Scientist: The target is the sulfurtransferase complex subunit TusC from Motilimonas: MKLAILNTQAPHGNANARESLDAVLALSAFTEQLTVLFSGDGVYQLQPNQQPQAIMQRHIEPMFKLLDLYDVESVFVSLEDCQQRHLDPTQLAIPVTALSASDFNQVLQQQQYLIKF

The starting antibody Fv, numbered sequentially along each chain, is: VH: DVQLQESGPSLVKPSQTLSLTCSVTGDDISDDLWSWIRKFPGNRLEYMGFVYGPGAPKYNPSLKSRISITRDTSKNQYYLDLNSVTTEDTATYYCANDSLDYWGQGTLVTVSA VL: DIVLTQSPATLSVTPGNSVSLSCRASQSVYVQLHWYQQKSHESPRLLIKYASSLESGIPSRFSGSGSGTDFTLSINSVETEDFGMYFCQQGVTSLDTFGGGTKLEIK

Colleague: The structures, and whether a mutation strengthens, weakens or maintains binding, are all computed rather than measured.

Scientist: What does heavy-chain Y52N do?

Colleague: It is predicted to be harmful, so the starting design remains the template, our best so far. This CDR-H2 tyrosine rests against target L25 and L66, and the variant cannot be placed reliably. A small, polar asparagine probably covers those leucines poorly.

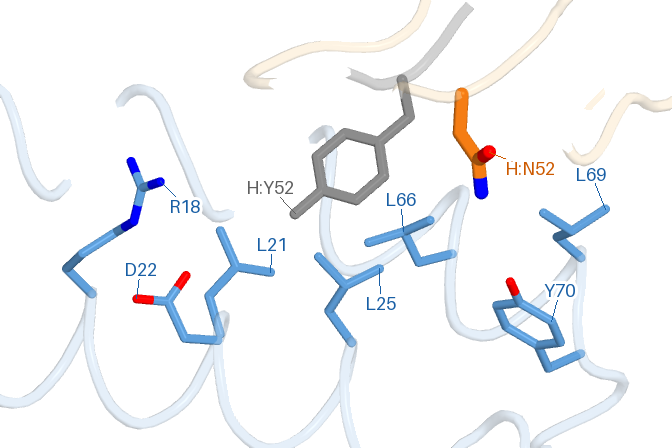
Heavy-chain Y52N near target L25 and L66, with the old side chain gray, the new one orange and target residues blue. Here and below, any dashes link polar atoms that lie close in one sampled model; the text follows the consensus of the predictions, so the two can differ.

Scientist: And heavy-chain D98F, in CDR-H3?

Colleague: Predicted affinity decreases. The aspartate touches target P62 and makes a backbone hydrogen bond to K65, though it lies near the similarly charged E61. The variant's binding geometry is uncertain; phenylalanine may be too bulky here.

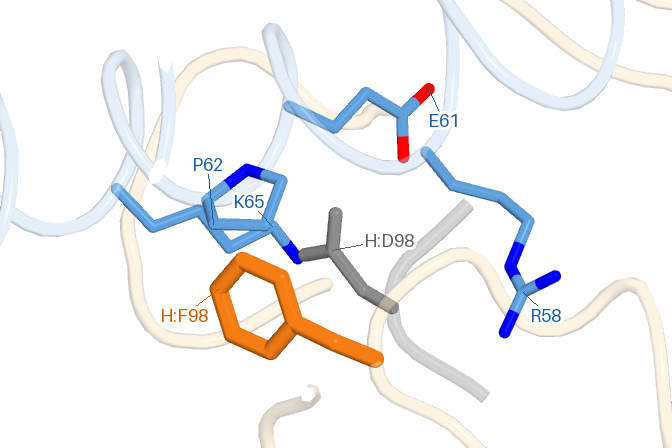
Heavy-chain D98F beside target E61, P62 and K65.

Scientist: How about heavy-chain L33E with light-chain T93F?

Colleague: The pair scores below the template, without a dependable pose. The CDR-H1 leucine lies against target P62 and K65, while the CDR-L3 threonine has no consistent partner. Putting charge into a nonpolar contact could be costly, but either mutation may be responsible.

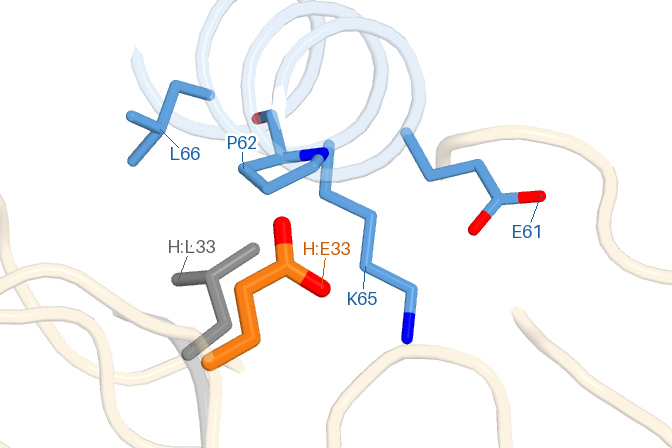
Heavy-chain L33E, overlaid on the template's pose, near target P62 and K65.

Scientist: What about heavy-chain S99N with light-chain Y50D?

Colleague: That is predicted to be harmful, and the new contacts are unresolved. The CDR-H3 serine only grazes target E61, whereas the CDR-L2 tyrosine hydrogen-bonds to it and contacts P48 and A93. Aspartate plausibly sacrifices that packing and repels E61, though its effect isn't isolated.

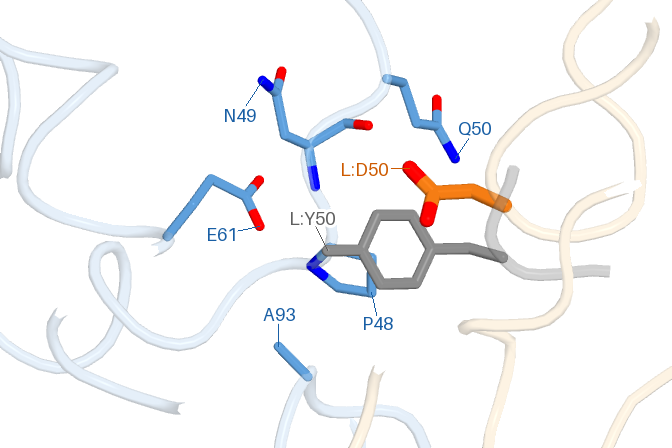
Light-chain Y50D near target P48, E61 and A93.

Scientist: Suppose we combine heavy-chain K58H and S99L.

Colleague: They are predicted to be harmless but no better, so the template stays. In CDR-H2, histidine keeps lysine's contact with target L69 but loses its salt bridge to D68. Leucine gains packing against target Q57 and E61, while heavy-chain D98 loses its backbone hydrogen bond. These changes may cancel.

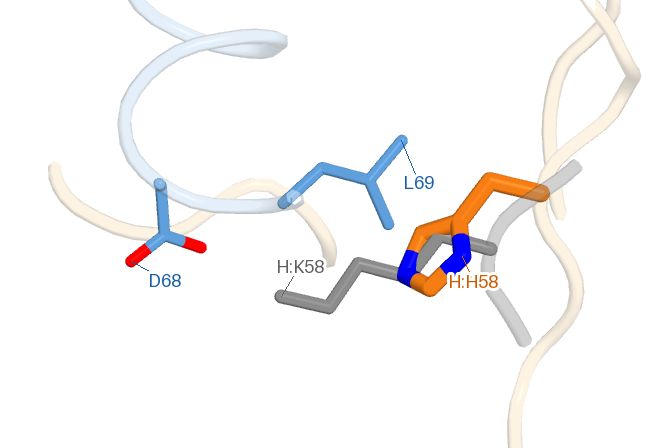
Heavy-chain K58H beside target D68 and L69.

Scientist: And heavy-chain Y52L with light-chain T93W?

Colleague: Predicted affinity falls, and no convincing pose emerges. Leucine, like asparagine, may fail to replace the aromatic ring against target L25 and L66, although the large tryptophan could also interfere.

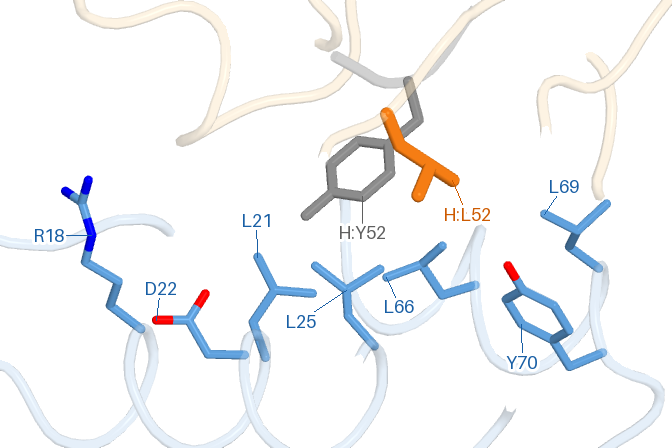
Heavy-chain Y52L near target L25 and L66.

Scientist: What happens with heavy-chain D98A?

Colleague: Predicted affinity increases, making this the template. Alanine merely brushes target K65, which gains a backbone hydrogen bond with light-chain S94 and loses a hydrogen bond with heavy-chain Y47. The likely benefit is removing negative charge beside target E61 without phenylalanine's bulk.

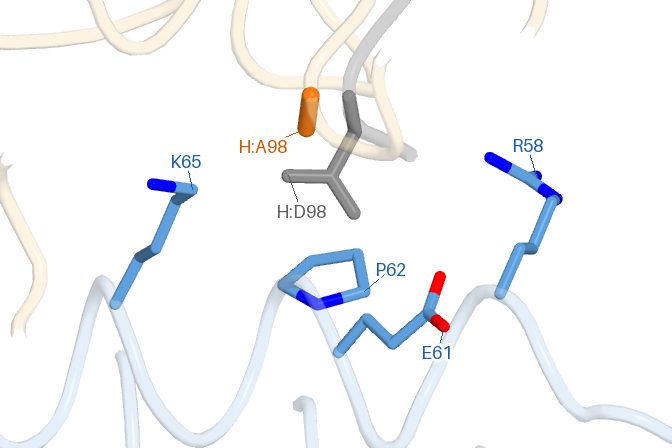
Heavy-chain D98A beside target E61, P62 and K65.

Scientist: How does light-chain S53T fare?

Colleague: It scores below the new template. The CDR-L2 serine sits against target Q50, while threonine holds no lasting contact. Its extra methyl group may fit awkwardly in this setting.

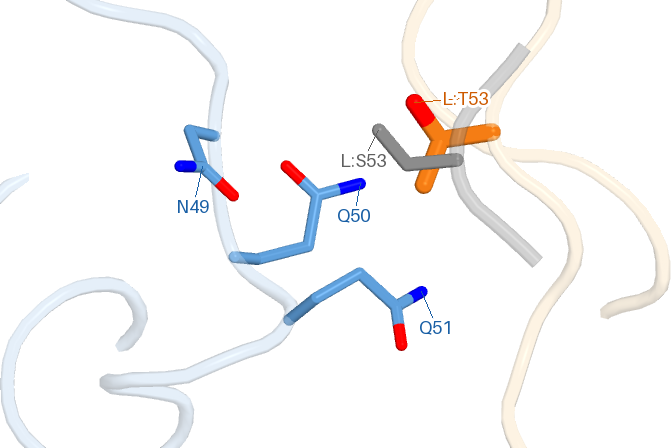
Light-chain S53T near target N49 and Q50.

Scientist: What about heavy-chain K58W?

Colleague: This mutation is predicted to be harmful. Tryptophan retains the contact with target L69 but loses the D68 salt bridge. Light-chain K49 also loses a salt bridge to target E61, and light-chain S94 its packing against K65 and D68. Since the histidine variant tolerates losing the D68 bridge, this wider disturbance may matter more.

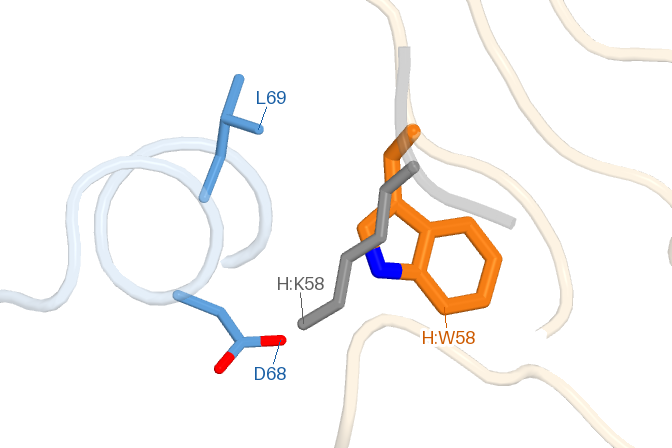
Heavy-chain K58W beside target D68 and L69.

Scientist: And light-chain T93S?

Colleague: Predicted affinity decreases, with no trustworthy placement for the variant. Threonine only skims target F64 and K65, so the contacts don't explain this. Its branched side chain might help shape CDR-L3.

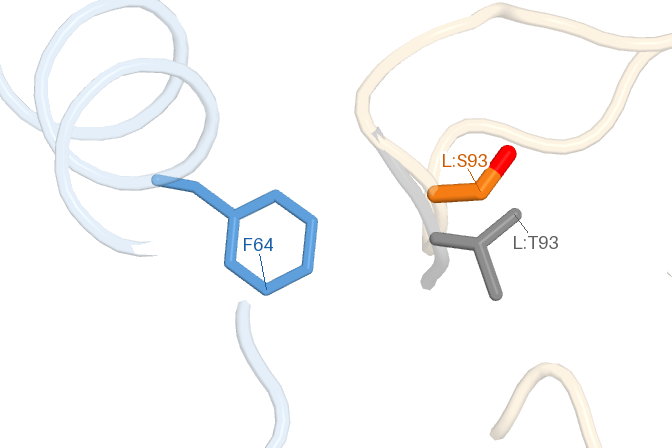
Light-chain T93S near target F64.

Scientist: What comes of light-chain Y30I with T93M?

Colleague: They score far below the template, and the pose is uncertain. In CDR-L1, the aromatic ring that lay against target P95 is gone, and methionine replaces the threonine that may support CDR-L3. Either could contribute.

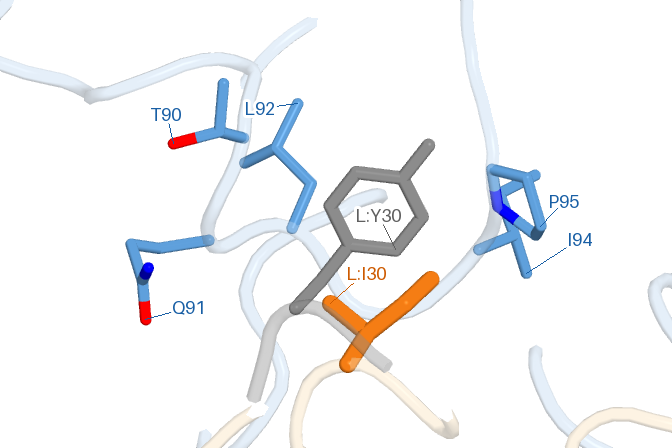
Light-chain Y30I near target T90, I94 and P95.

Scientist: How about heavy-chain P57I, in CDR-H2?

Colleague: It is predicted to be helpful and is carried forward. Both residues hardly reach target L69, but heavy-chain Y52 now contacts target L21 and hydrogen-bonds to D22, and heavy-chain D31 meets target R18. Heavy-chain K58 loses its salt bridge. Removing the rigid proline may let the loop settle differently.

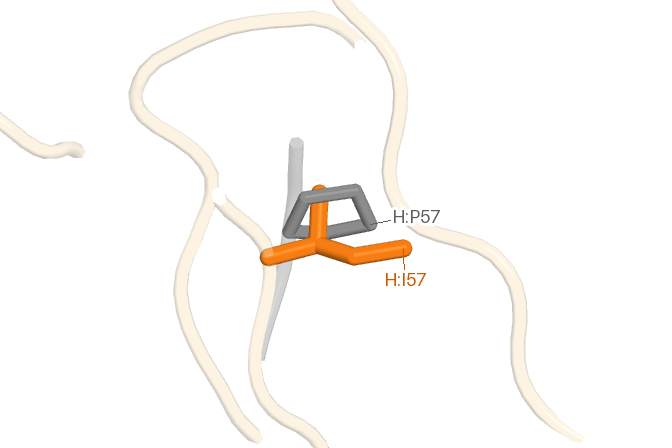
Heavy-chain P57I, with the old binder overlaid on the new pose and no target residue close enough to draw.

Scientist: What does heavy-chain Y102A do?

Colleague: Predicted affinity drops. Neither residue at this CDR-H3 position steadily touches the target, so the effect is probably indirect. Despite gains elsewhere, heavy-chain Y52 and G55 lose hydrogen bonds to target D22 and Y70, and heavy-chain A56 leaves target L25.

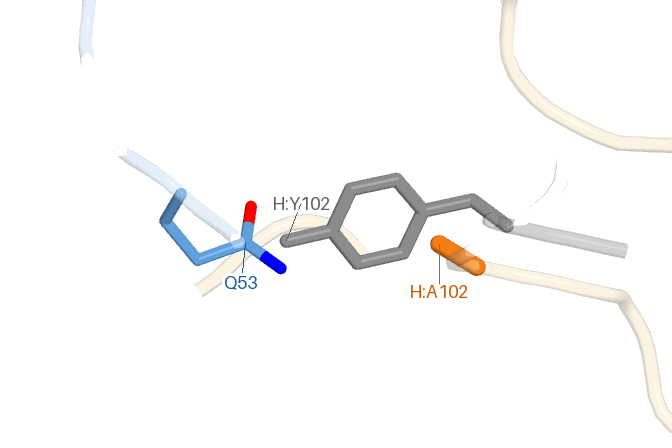
Heavy-chain Y102A with target Q53.

Scientist: And light-chain Q32R together with S53T?

Colleague: This variant scores above the template and replaces it. In CDR-L1, arginine keeps glutamine's packing and hydrogen bond with target A93, adding a salt bridge to E61 and contacts with F64 and P95. Threonine brushes target P48 as well as N49. Since S53T alone scores below an earlier template, arginine probably drives the gain, though it isn't tested separately.

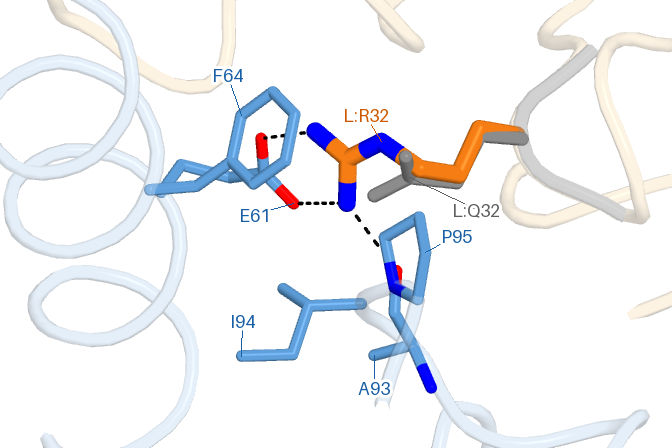
Light-chain Q32R among target E61, F64, A93 and P95.

Scientist: What about heavy-chain K58F with light-chain V92I?

Colleague: Predicted affinity increases, and both join the template. Phenylalanine stays against target L69 but gives up the D68 salt bridge, which lysine has regained by this point. In CDR-L3, valine's glancing contact with target F64 gives way to isoleucine packing against P95. Light-chain Y30 gains hydrogen bonds to the backbone of target T90 and L92, while light-chain V31 and R32 lose some packing. A better overall fit is plausible, but neither mutation can take sole credit.

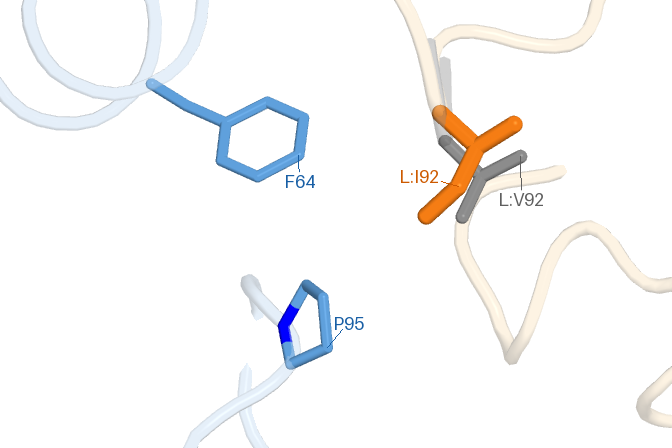
Light-chain V92I near target F64 and P95.

Scientist: How do heavy-chain D32F and A98R fare together?

Colleague: They are predicted to be harmful. In CDR-H1, phenylalanine leans on target R58, which aspartate only grazed. Arginine trades alanine's current contacts with target E61 and P62 for a place beside the positive K65, which also ends up near light-chain R32. Charge repulsion is a likely cause, though the mutations aren't separated.

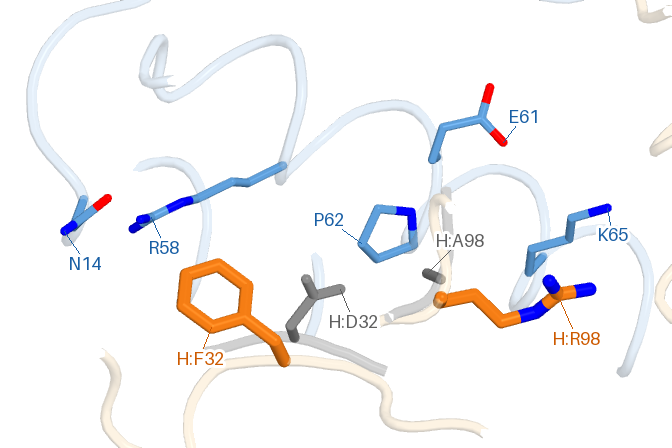
Heavy-chain A98R and D32F near target R58, E61, P62 and K65.

Scientist: Which design is best overall?

Colleague: The one with heavy-chain P57I, K58F and D98A and light-chain Q32R, S53T and V92I. Its predicted binding is far better than the starting design's, and its interface is modelled with confidence: VH: DVQLQESGPSLVKPSQTLSLTCSVTGDDISDDLWSWIRKFPGNRLEYMGFVYGPGAIFYNPSLKSRISITRDTSKNQYYLDLNSVTTEDTATYYCANASLDYWGQGTLVTVSA VL: DIVLTQSPATLSVTPGNSVSLSCRASQSVYVRLHWYQQKSHESPRLLIKYASTLESGIPSRFSGSGSGTDFTLSINSVETEDFGMYFCQQGITSLDTFGGGTKLEIK

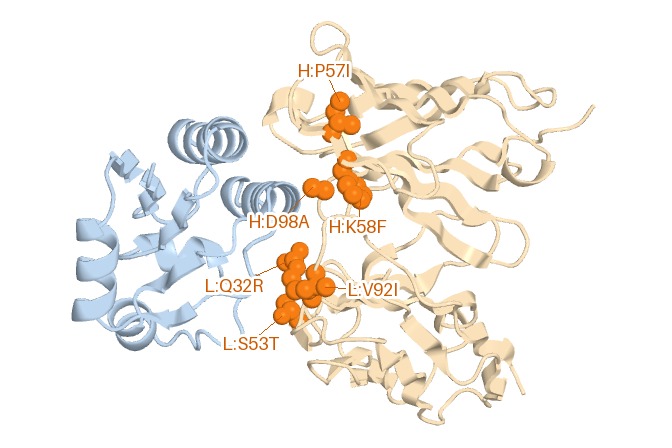
The final complex, with the target pale blue, the binder pale orange and side chains that differ from the start as orange spheres.

Scientist: So what does this target want from a binder?

Colleague: The predictions favor complementary charges: light-chain R32 against target E61, light-chain D96 against target K65, and heavy-chain D31 against target R18. Heavy-chain position 98, near both E61 and K65, does best with small, neutral alanine.

They also favor aromatic and nonpolar side chains around those charges. Heavy-chain Y52 covers target L21, L25 and L66, heavy-chain F50 and F58 meet target L69, and heavy-chain L33 meets target P62. Light-chain Y30 and I92 lie against target P95, while light-chain Y50 and S94 supply hydrogen bonds to target E61 and D68, respectively.

The predictions argue against charge or bulk at heavy-chain 98, tryptophan at heavy-chain 58, and replacing the interface tyrosines. Residues with little direct contact seem to matter too: prefer isoleucine to proline at heavy-chain 57, and keep heavy-chain Y102 and light-chain T93.